Substitutions in a helical minibinder against nucleoside 2-deoxyribosyltransferase

The starting design was an 80-residue minibinder that laid two helices across a largely helical patch of nucleoside 2-deoxyribosyltransferase. Every structure and change in binding described here came from computation, and none was measured.

Target sequence: MKIFIAGSMSFALEIIKTRKDLEDMGFEADYAPDTHDCFEKPHLKLNEDMDHCERTDIMKSCMDIQENCDAILLLNHPKDGTHGYIGSHSLIELGLAYYLKQKIFLLYPPPPKETARYWVEVMHMKPIILNGDISKIKERLKV

Starting binder sequence: QSEIERLEAEVRRLFRLIIMLLDELSDVSREASQEGASEEQRRRLEAEKEQLRQQIARPSAQAREVRRRLIQAAREEQQQ

The predicted pose of the binder on its target:
Amino acid sequence: MKIFIAGSMSFALEIIKTRKDLEDMGFEADYAPDTHDCFEKPHLKLNEDMDHCERTDIMKSCMDIQENCDAILLLNHPKDGTHGYIGSHSLIELGLAYYLKQKIFLLYPPPPKETARYWVEVMHMKPIILNGDISKIKERLKV
Amino acid sequence: QSEIERLEAEVRRLFRLIIMLLDELSDVSREASQEGASEEQRRRLEAEKEQLRQQIARPSAQAREVRRRLIQAAREEQQQ
């Protein structure tokens, strides 16, 4: 069972550590191929740099990795005052997971319906909400 | 520039340390999961994993702080 870990590059360290936690639970895990560079060079904002994204073909590279997974775990930590933050790239990854029939896990609930225009689409995908406890993944993927 | 370069080097140093410790944690986790490991061996390996997690905590906190400073320093330079 292989899990794709998604999230804003603001959470690059959390993403890297979560891979180890999932491996300790007996899962394989992977994430965007530029995660380490985004961690080391946060001031360059590589995920927002068109030259970097085009040269690395980051959209295809991420989708190729995700396609070989059985589930997605979105680390929707608070960002910029928004709890359950989901960025546009993460929305694309959730949509791909839904199309591929992957299990969808959110670390936290999405932002409230009143402030998140994508709330209906995300909740229609029937994500499993962990409320901060990734150990719940073992119960949902062993069955 | 000198402040930014110094902060970049510090982030890189901390990242290399964190990755090295995380890779060691992966190796220990794999060994603990091997068939044939005795219960005593598994207990020792779980203790080693916990020790590695504790060793990762301080450089992780340092990296978060240095990265915040690096972002801020770059913003201030861009505004000058």
């Amino acid at each position: 069972m292989k899990i794709f870990i998604a999230g804003s590059m603001s959470f690059a360290l959390e993403i890297i550590k979560t891979r180890k936690d999932l491996e300790d639970m007996g899962f394989e895990a992977d994430y965007a191929p530029d995660t380490h560079d985004c961690f080391e060079k946060p001031h360059l904002k590589l995920n927002e740099d068109m030259d970097h994204c085009e040269r690395t073909d980051i959209m295809k590279s991420c989708m190729d990795i995700q396609e070989n997974c059985d589930a997605i775990l979105l680390l929707n930590h608070p960002k910029d005052g928004t709890h359950g933050y989901i960025g546009s790239h993460s929305l694309i990854e959730l949509g791909l997971a839904y199309y591929l029939k992957q299990k969808i896990f959110l670390l936290y609930p999405p932002p409230p319906k009143e402030t998140a225009r994508y709330w209906v689409e995300v909740m229609h995908m029937k994500p499993i909400i962990l409320n901060g406890d990734i150990s719940k993944i073992k119960e949902r993927l062993k069955v | 520039q000198s402040e930014i370069e110094r902060l970049e080097a510090e982030v890189r140093r901390l990242f290399r340390l964190i990755i090295m410790l995380l890779d060691e944690l992966s190796d220990v986790s794999r060994e603990a999961s091997q068939e044939g490991a005795s219960e005593e061996q598994r207990r020792r390996l779980e203790a080693e994993k916990e020790q590695l997690r504790q060793q990762i905590a301080r450089p992780s906190a340092q990296a978060r702080e240095v990265r915040r400073r690096l972002i801020q320093a770059a913003r201030e330079e861009q505004q000058q």

From the binder's first helix, Phe15 nestled among the target's Ile16, His36, Phe39 and Glu40. Toward one end of the site, binder Arg67, Leu70, Ile71 and Ala74 on the second helix covered the target's Pro42 and His43. At the other, binder Asp23, Lys49 and Arg53 made salt bridges with the target's Lys20 or Asp24. Each trial was compared with the parent sequence, meaning the best design up to that point.

The first trial combined R64K and R67V, and computed binding went down sharply. Binder Arg64 had formed a salt bridge with target Glu14, while Arg67 had lain over target Phe39 and Pro42 and hydrogen-bonded to the Phe39 backbone. The variant could not be placed reliably. Lysine keeps the charge, whereas valine lacks both reach and a side-chain donor, so R67V seemed the likelier culprit.

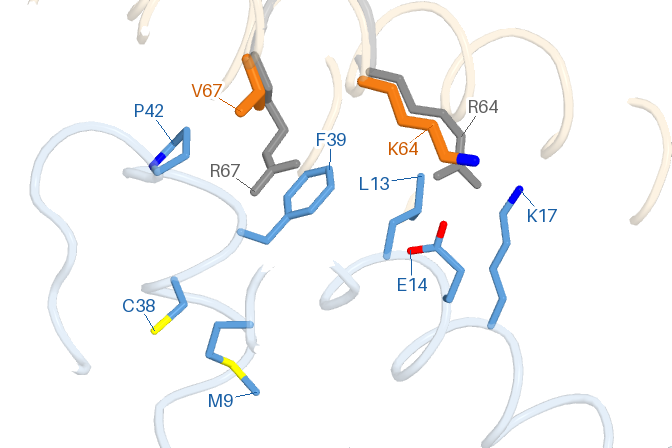
R64K and R67V overlaid on the parent's pose near target Glu14, Phe39 and Pro42, with old side chains gray, new ones orange and target residues blue. Only one of the repeated predictions is pictured each time, with dashes for its possible hydrogen bonds; the text follows the consensus of the predictions, so the two can differ.

With R53G and R67H, the design was predicted to bind worse. Glycine gave up the salt bridge to target Asp24. Histidine still rested against target Phe39 and Pro42 but missed the backbone hydrogen bond, perhaps because it is shorter than arginine.

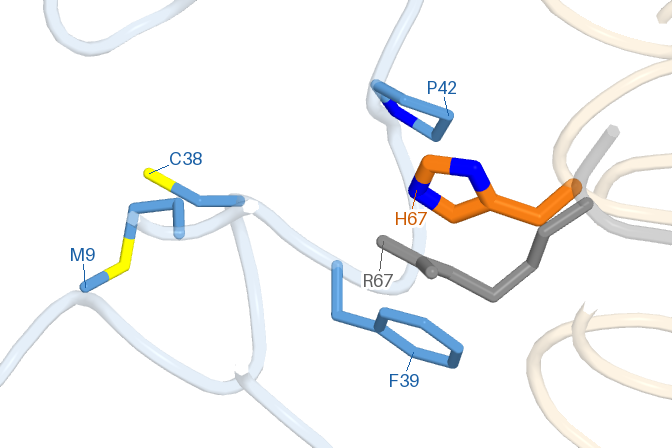
R67H beside target Cys38, Phe39 and Pro42.

L22E with R64Y made a much poorer predicted binder. The tyrosine traded a salt bridge for hydrogen bonds to target Glu14 and the Ser10 backbone, and touched target Leu13 and Phe39. Binder Leu22 had leaned on target Lys20, whereas the glutamate met target Lys17 without forming a salt bridge. Confining an unpaired charge may have cost more than the new contacts returned.

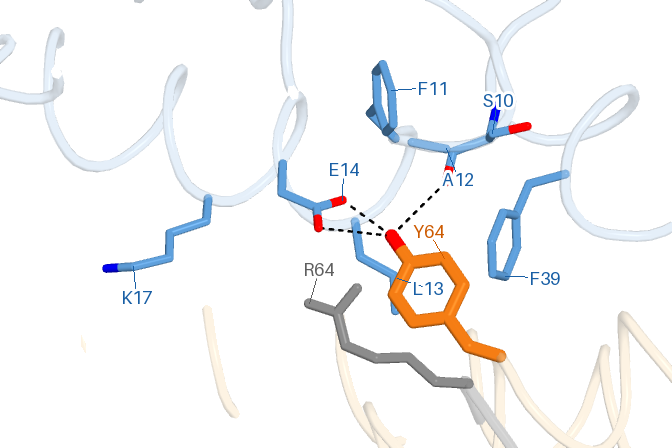
R64Y among target Ser10, Leu13, Glu14 and Phe39.

Next came F15Q and S29Y, for which predicted affinity was far lower. No trustworthy complex emerged. Glutamine replaced the ring that had joined target Ile16, His36, Phe39 and Glu40, probably leaving that surface poorly covered. A bulky tyrosine also replaced the serine that had hydrogen-bonded to target Asp24.

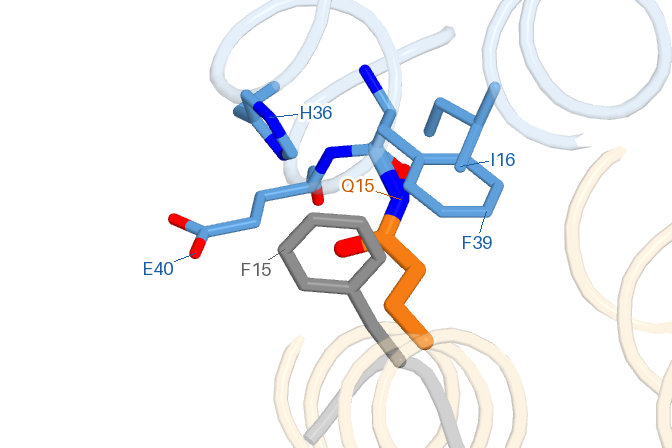
F15Q with target Ile16, His36, Phe39 and Glu40.

The S26V and I71E variant was expected to be a much weaker binder, and its position on the target was uncertain. Valine could not supply binder Ser26's hydrogen bond to target Lys20. Glutamate put a charge where Ile71 had met the nonpolar ring of target Pro42, plausibly a poor match.

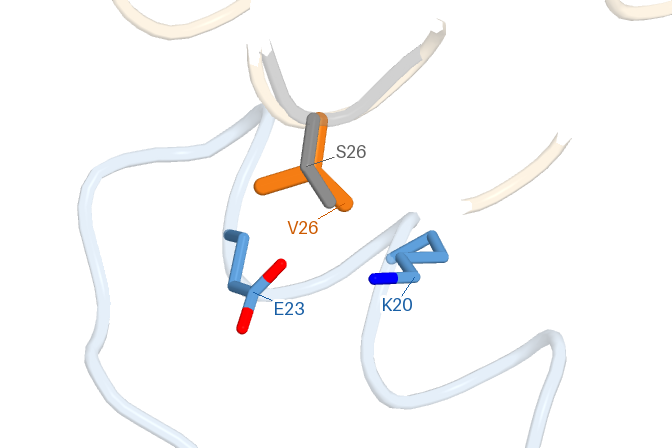
S26V overlaid on the parent's pose, near target Lys20 and Glu23.

After I18N and S60P, computed binding fell steeply, with no dependable model of the complex. Binder Ile18 had made a hydrophobic contact with target Leu13, for which asparagine is ill suited. Proline removed Ser60's hydrogen bond to target Lys17 and may also have distorted the second helix.

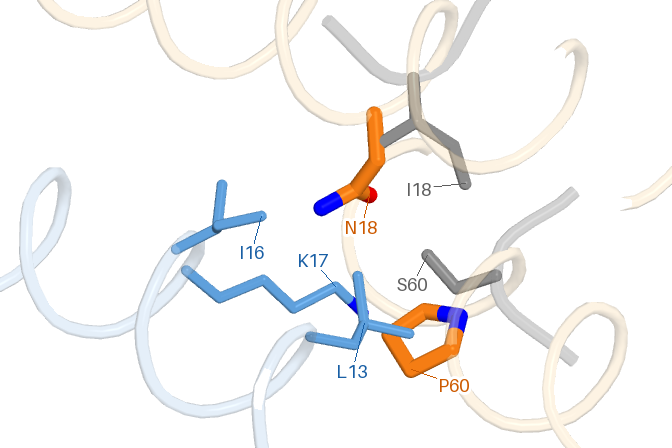
I18N and S60P overlaid on the parent's pose, near target Leu13, Ile16 and Lys17.

I19L together with E24Q was predicted to bind better. The contacts did not explain why: binder residue 19 only grazed target Ile16 before and after, and residue 24 stayed clear of the target. Leucine's greater preference for helices might have helped, as might one less negative charge. Both substitutions entered the parent sequence.

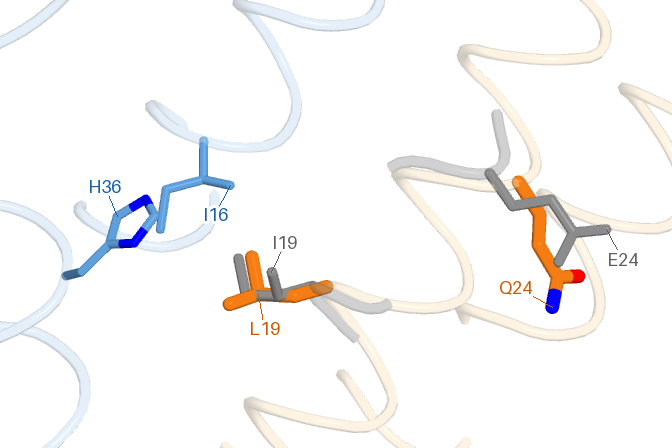
I19L and E24Q, shown with target Ile16 and His36.

Pairing F15N with K49R gave a far poorer predicted binder that found no convincing placement. Binder Lys49 had no lasting target contact in this parent, and arginine kept its charge. That pointed toward the loss of Phe15, since a small polar amide could hardly span the surface from target Ile16 to Phe39.

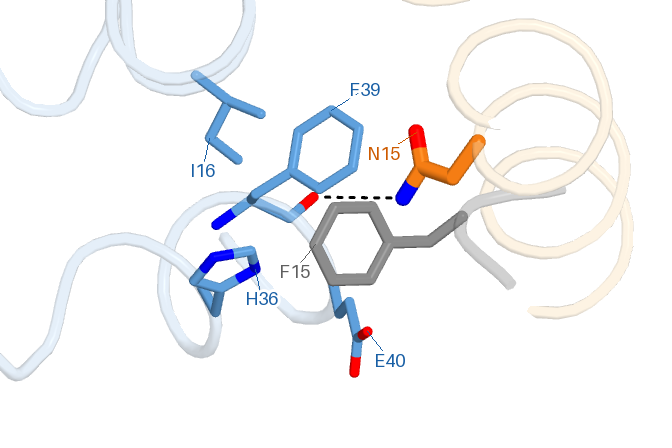
F15N facing target Ile16, His36, Phe39 and Glu40.

Predicted affinity was much lower with R64Y and R67I, and the binding geometry was unresolved. The pair removed the charge that had paired with target Glu14, along with the donor that in this parent reached the backbones of target Cys38 and Phe39. Isoleucine offered bulk but no way to rebuild those hydrogen bonds.

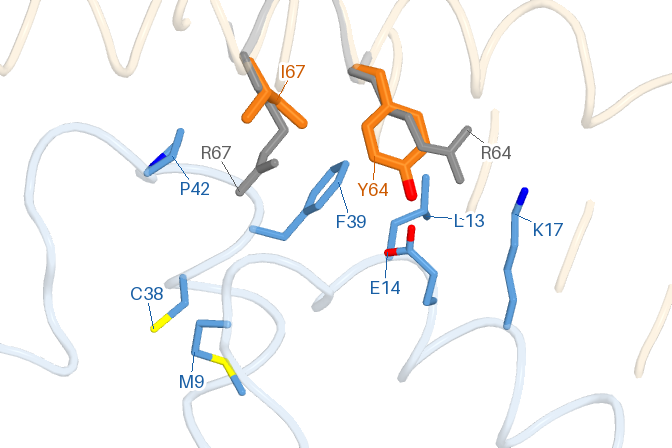
R64Y and R67I overlaid on the parent's pose, near target Glu14, Cys38, Phe39 and Pro42.

For E8V and R12L, computed binding dropped a long way. Binder Glu8 had touched and hydrogen-bonded to target His43, and Arg12 had just reached target Glu40. No credible pose was obtained, but two greasy side chains would presumably complement this polar edge poorly.

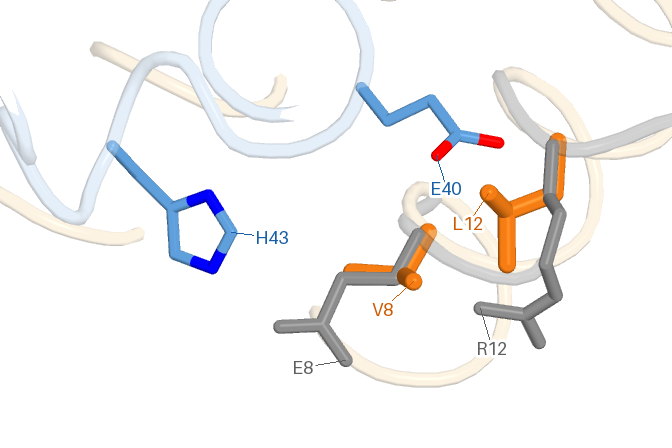
E8V and R12L overlaid on the parent's pose, near target Glu40 and His43.

S26A with L70V was predicted to bind much worse. Alanine settled against target Lys20, which the serine had only brushed in this parent. Valine kept contact with target Pro42 but lost the leucine's contact with His43, and binder Val11 left target Glu40. The shorter side chain at position 70 may have loosened this end of the interface.

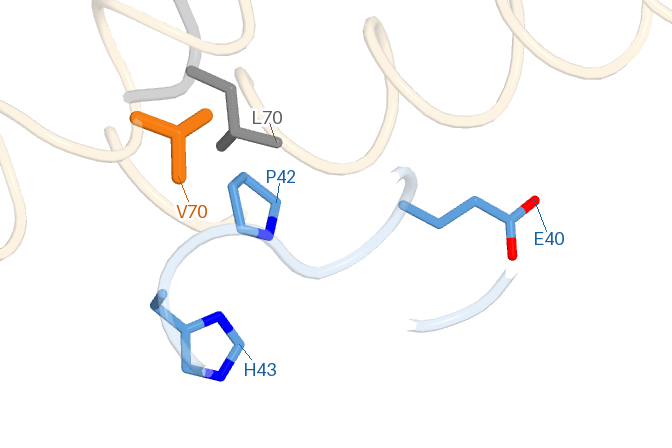
L70V next to target Glu40, Pro42 and His43.

The following trial, S26D and S29T, was expected to give a weaker binder. Threonine preserved the serine's hydrogen bond to target Asp24. Aspartate gained a salt bridge with target Lys20 but also sat close to target Glu23, and that repulsion may have cancelled the benefit. Binder Arg67 also lost its bond to the target's Cys38 backbone.

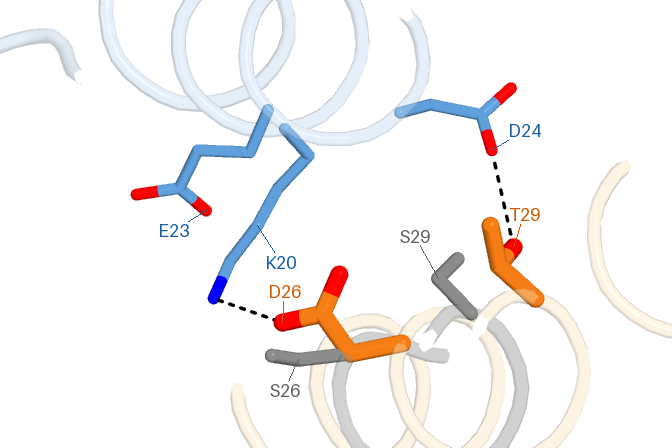
S26D and S29T alongside target Lys20, Glu23 and Asp24.

I4F and L25R left predicted affinity about the same. Both positions had made little or no contact. Now the phenylalanine met target His43 and Leu46, while the arginine formed salt bridges with target Asp21 and Asp24. However, binder Arg67 lost its hydrogen bond to the target's Phe39 backbone and Val11 left target Glu40, so gains and losses may have balanced. The parent sequence stayed.

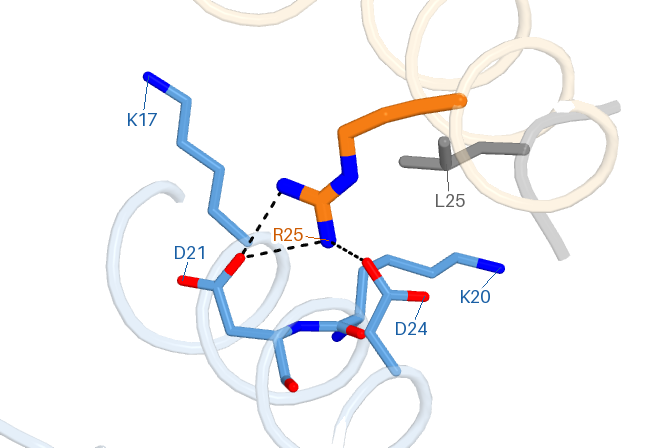
L25R near target Lys20, Asp21 and Asp24.

With R12K and R53E, computed binding went up. Lysine lay against target Glu40, which the arginine had scarcely reached, while position 53 had no persistent contact before or after. Elsewhere, binder Phe15 picked up target Leu13, Leu19 closed onto target Ile16, and Ser26 replaced Ser29 in hydrogen-bonding to target Asp24, although Ser60 lost its bond to target Lys17. A snugger first helix was a plausible reason, but neither substitution could be credited alone. This became the parent sequence.

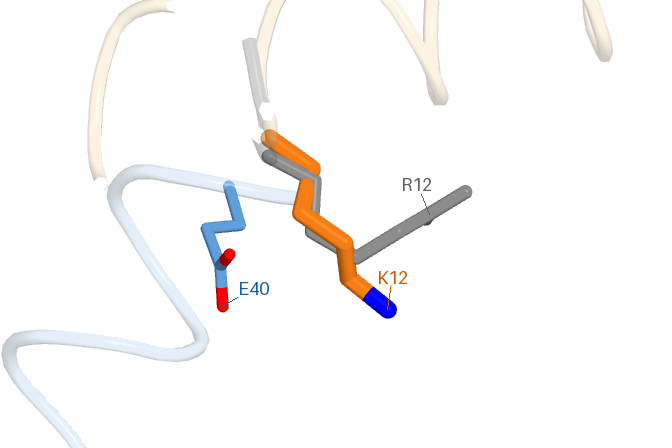
R12K beside target Glu40.

K12T plus S26L made a poorer predicted binder. Threonine hydrogen-bonded to target Glu40, but leucine swapped the serine's bond to target Asp24 for nonpolar contact with the acidic Glu23 and Asp24. Binder Arg30 lost a salt bridge to target Asp24, and the recent contacts with target Leu13 and Ile16 disappeared, suggesting that the helix had shifted.

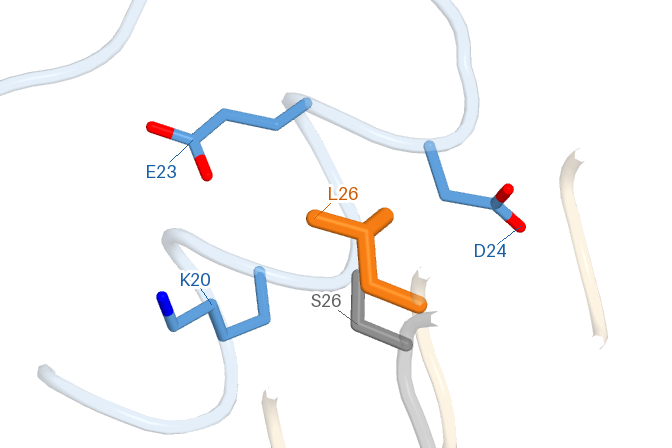
S26L with target Lys20, Glu23 and Asp24.

When L22I was combined with L70N, predicted affinity was far lower. The contacts offered no clear reason. Isoleucine still touched target Lys17 and Lys20, and asparagine stayed against target Pro42 and His43, even adding hydrogen bonds to His43. Possibly those bonds did not repay the cost of burying an amide in place of leucine.

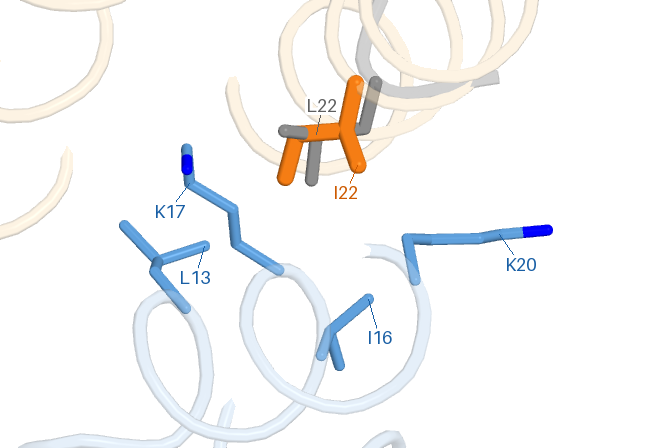
L22I near target Leu13, Ile16, Lys17 and Lys20.

A design carrying K12L and R64S was predicted to bind far worse and had no well-defined position. Leucine removed the positive charge beside target Glu40. Binder Arg64 only skimmed target Leu13 and Glu14 in this parent, though its charge may still have mattered at a distance.

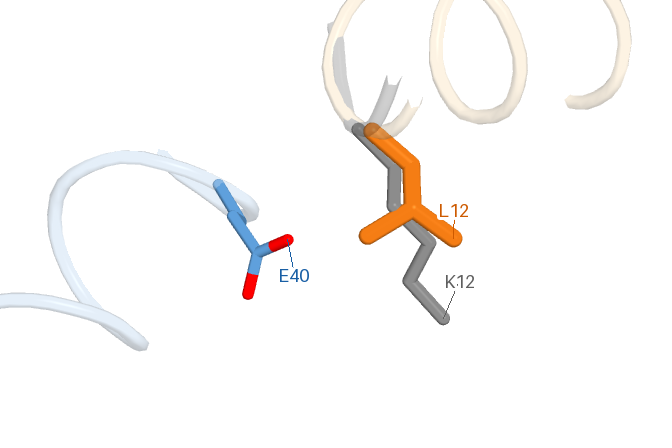
K12L overlaid on the parent's pose, beside target Glu40.

L22F and D23L produced what was expected to be a much weaker binder, again without a reliable complex. Binder Leu22 had fitted against target Lys17 and Lys20, where a rigid ring might have been crowded. Leucine at position 23 could not keep the aspartate's salt bridge to target Lys20.

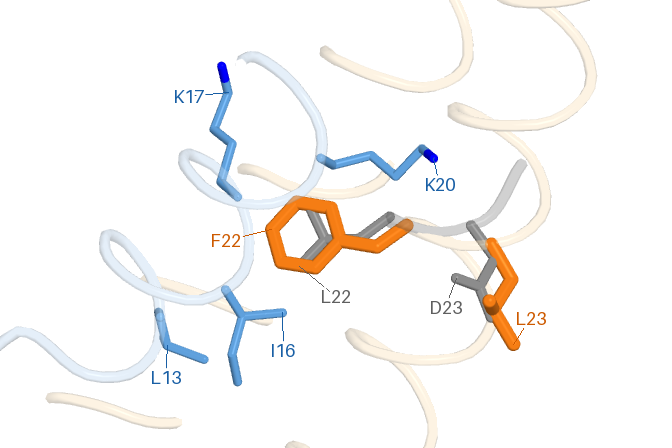
L22F and D23L, shown with target Ile16, Lys17 and Lys20.

Computed binding went down heavily with E8Y and L70V. Tyrosine spread over target Glu40, Lys41 and His43 but lacked the glutamate's hydrogen bond to His43. Valine touched both target Pro42 and His43 this time, so a missing His43 contact could not be the whole explanation at position 70. Leucine may simply have filled the space better.

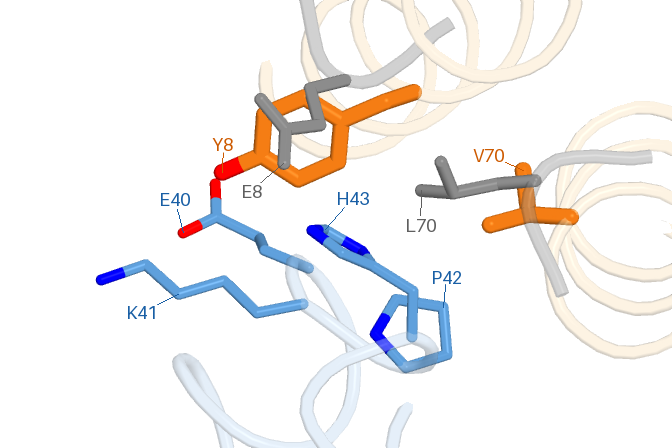
E8Y and L70V around target Glu40, Lys41, Pro42 and His43.

The best design overall carried R12K, I19L, E24Q and R53E. It was predicted to bind much better than the starting design, and its interface was modelled with confidence.

Final binder sequence: QSEIERLEAEVKRLFRLILMLLDQLSDVSREASQEGASEEQRRRLEAEKEQLEQQIARPSAQAREVRRRLIQAAREEQQQ

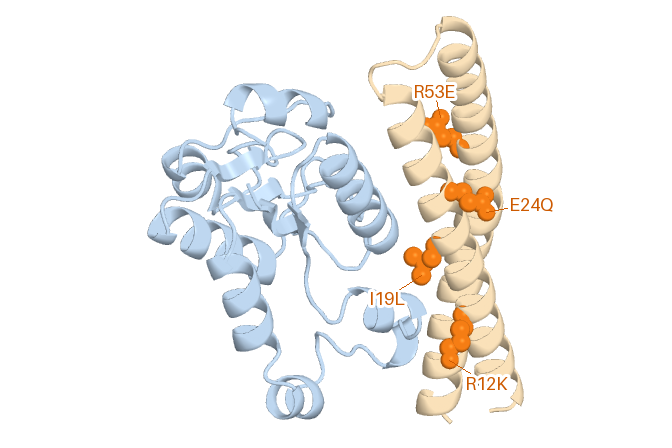
The whole final complex, with the target pale blue, the binder pale orange and side chains that differ from the start as orange spheres.

Since substitutions always came in pairs, preferences at single positions remained inferences. The predictions favored a nonpolar center, with binder Phe15 spanning target Leu13, Ile16, His36 and Phe39, flanked by Val11, Ile18 and Leu19, and with Leu22 along the target's Lys17 and Lys20. Over target Pro42 and His43 they favored the hydrophobic Leu70 and Ile71, plus Arg67, long enough to hydrogen-bond to the target's Phe39 backbone.

Around the rim, the predictions favored matched polar groups on the binder: Glu8 for target His43, Lys12 for target Glu40, Asp23 for target Lys20, and a small Ser26 with Arg30 for target Asp24. Arg64 near target Glu14 also looked worth keeping. They disfavored designs with polar replacements at the nonpolar positions, greasy ones on the rim, shorter side chains at binder positions 67 and 70, an acid beside target Glu23, or proline within a helix. Extra contacts alone did not reliably raise predicted affinity.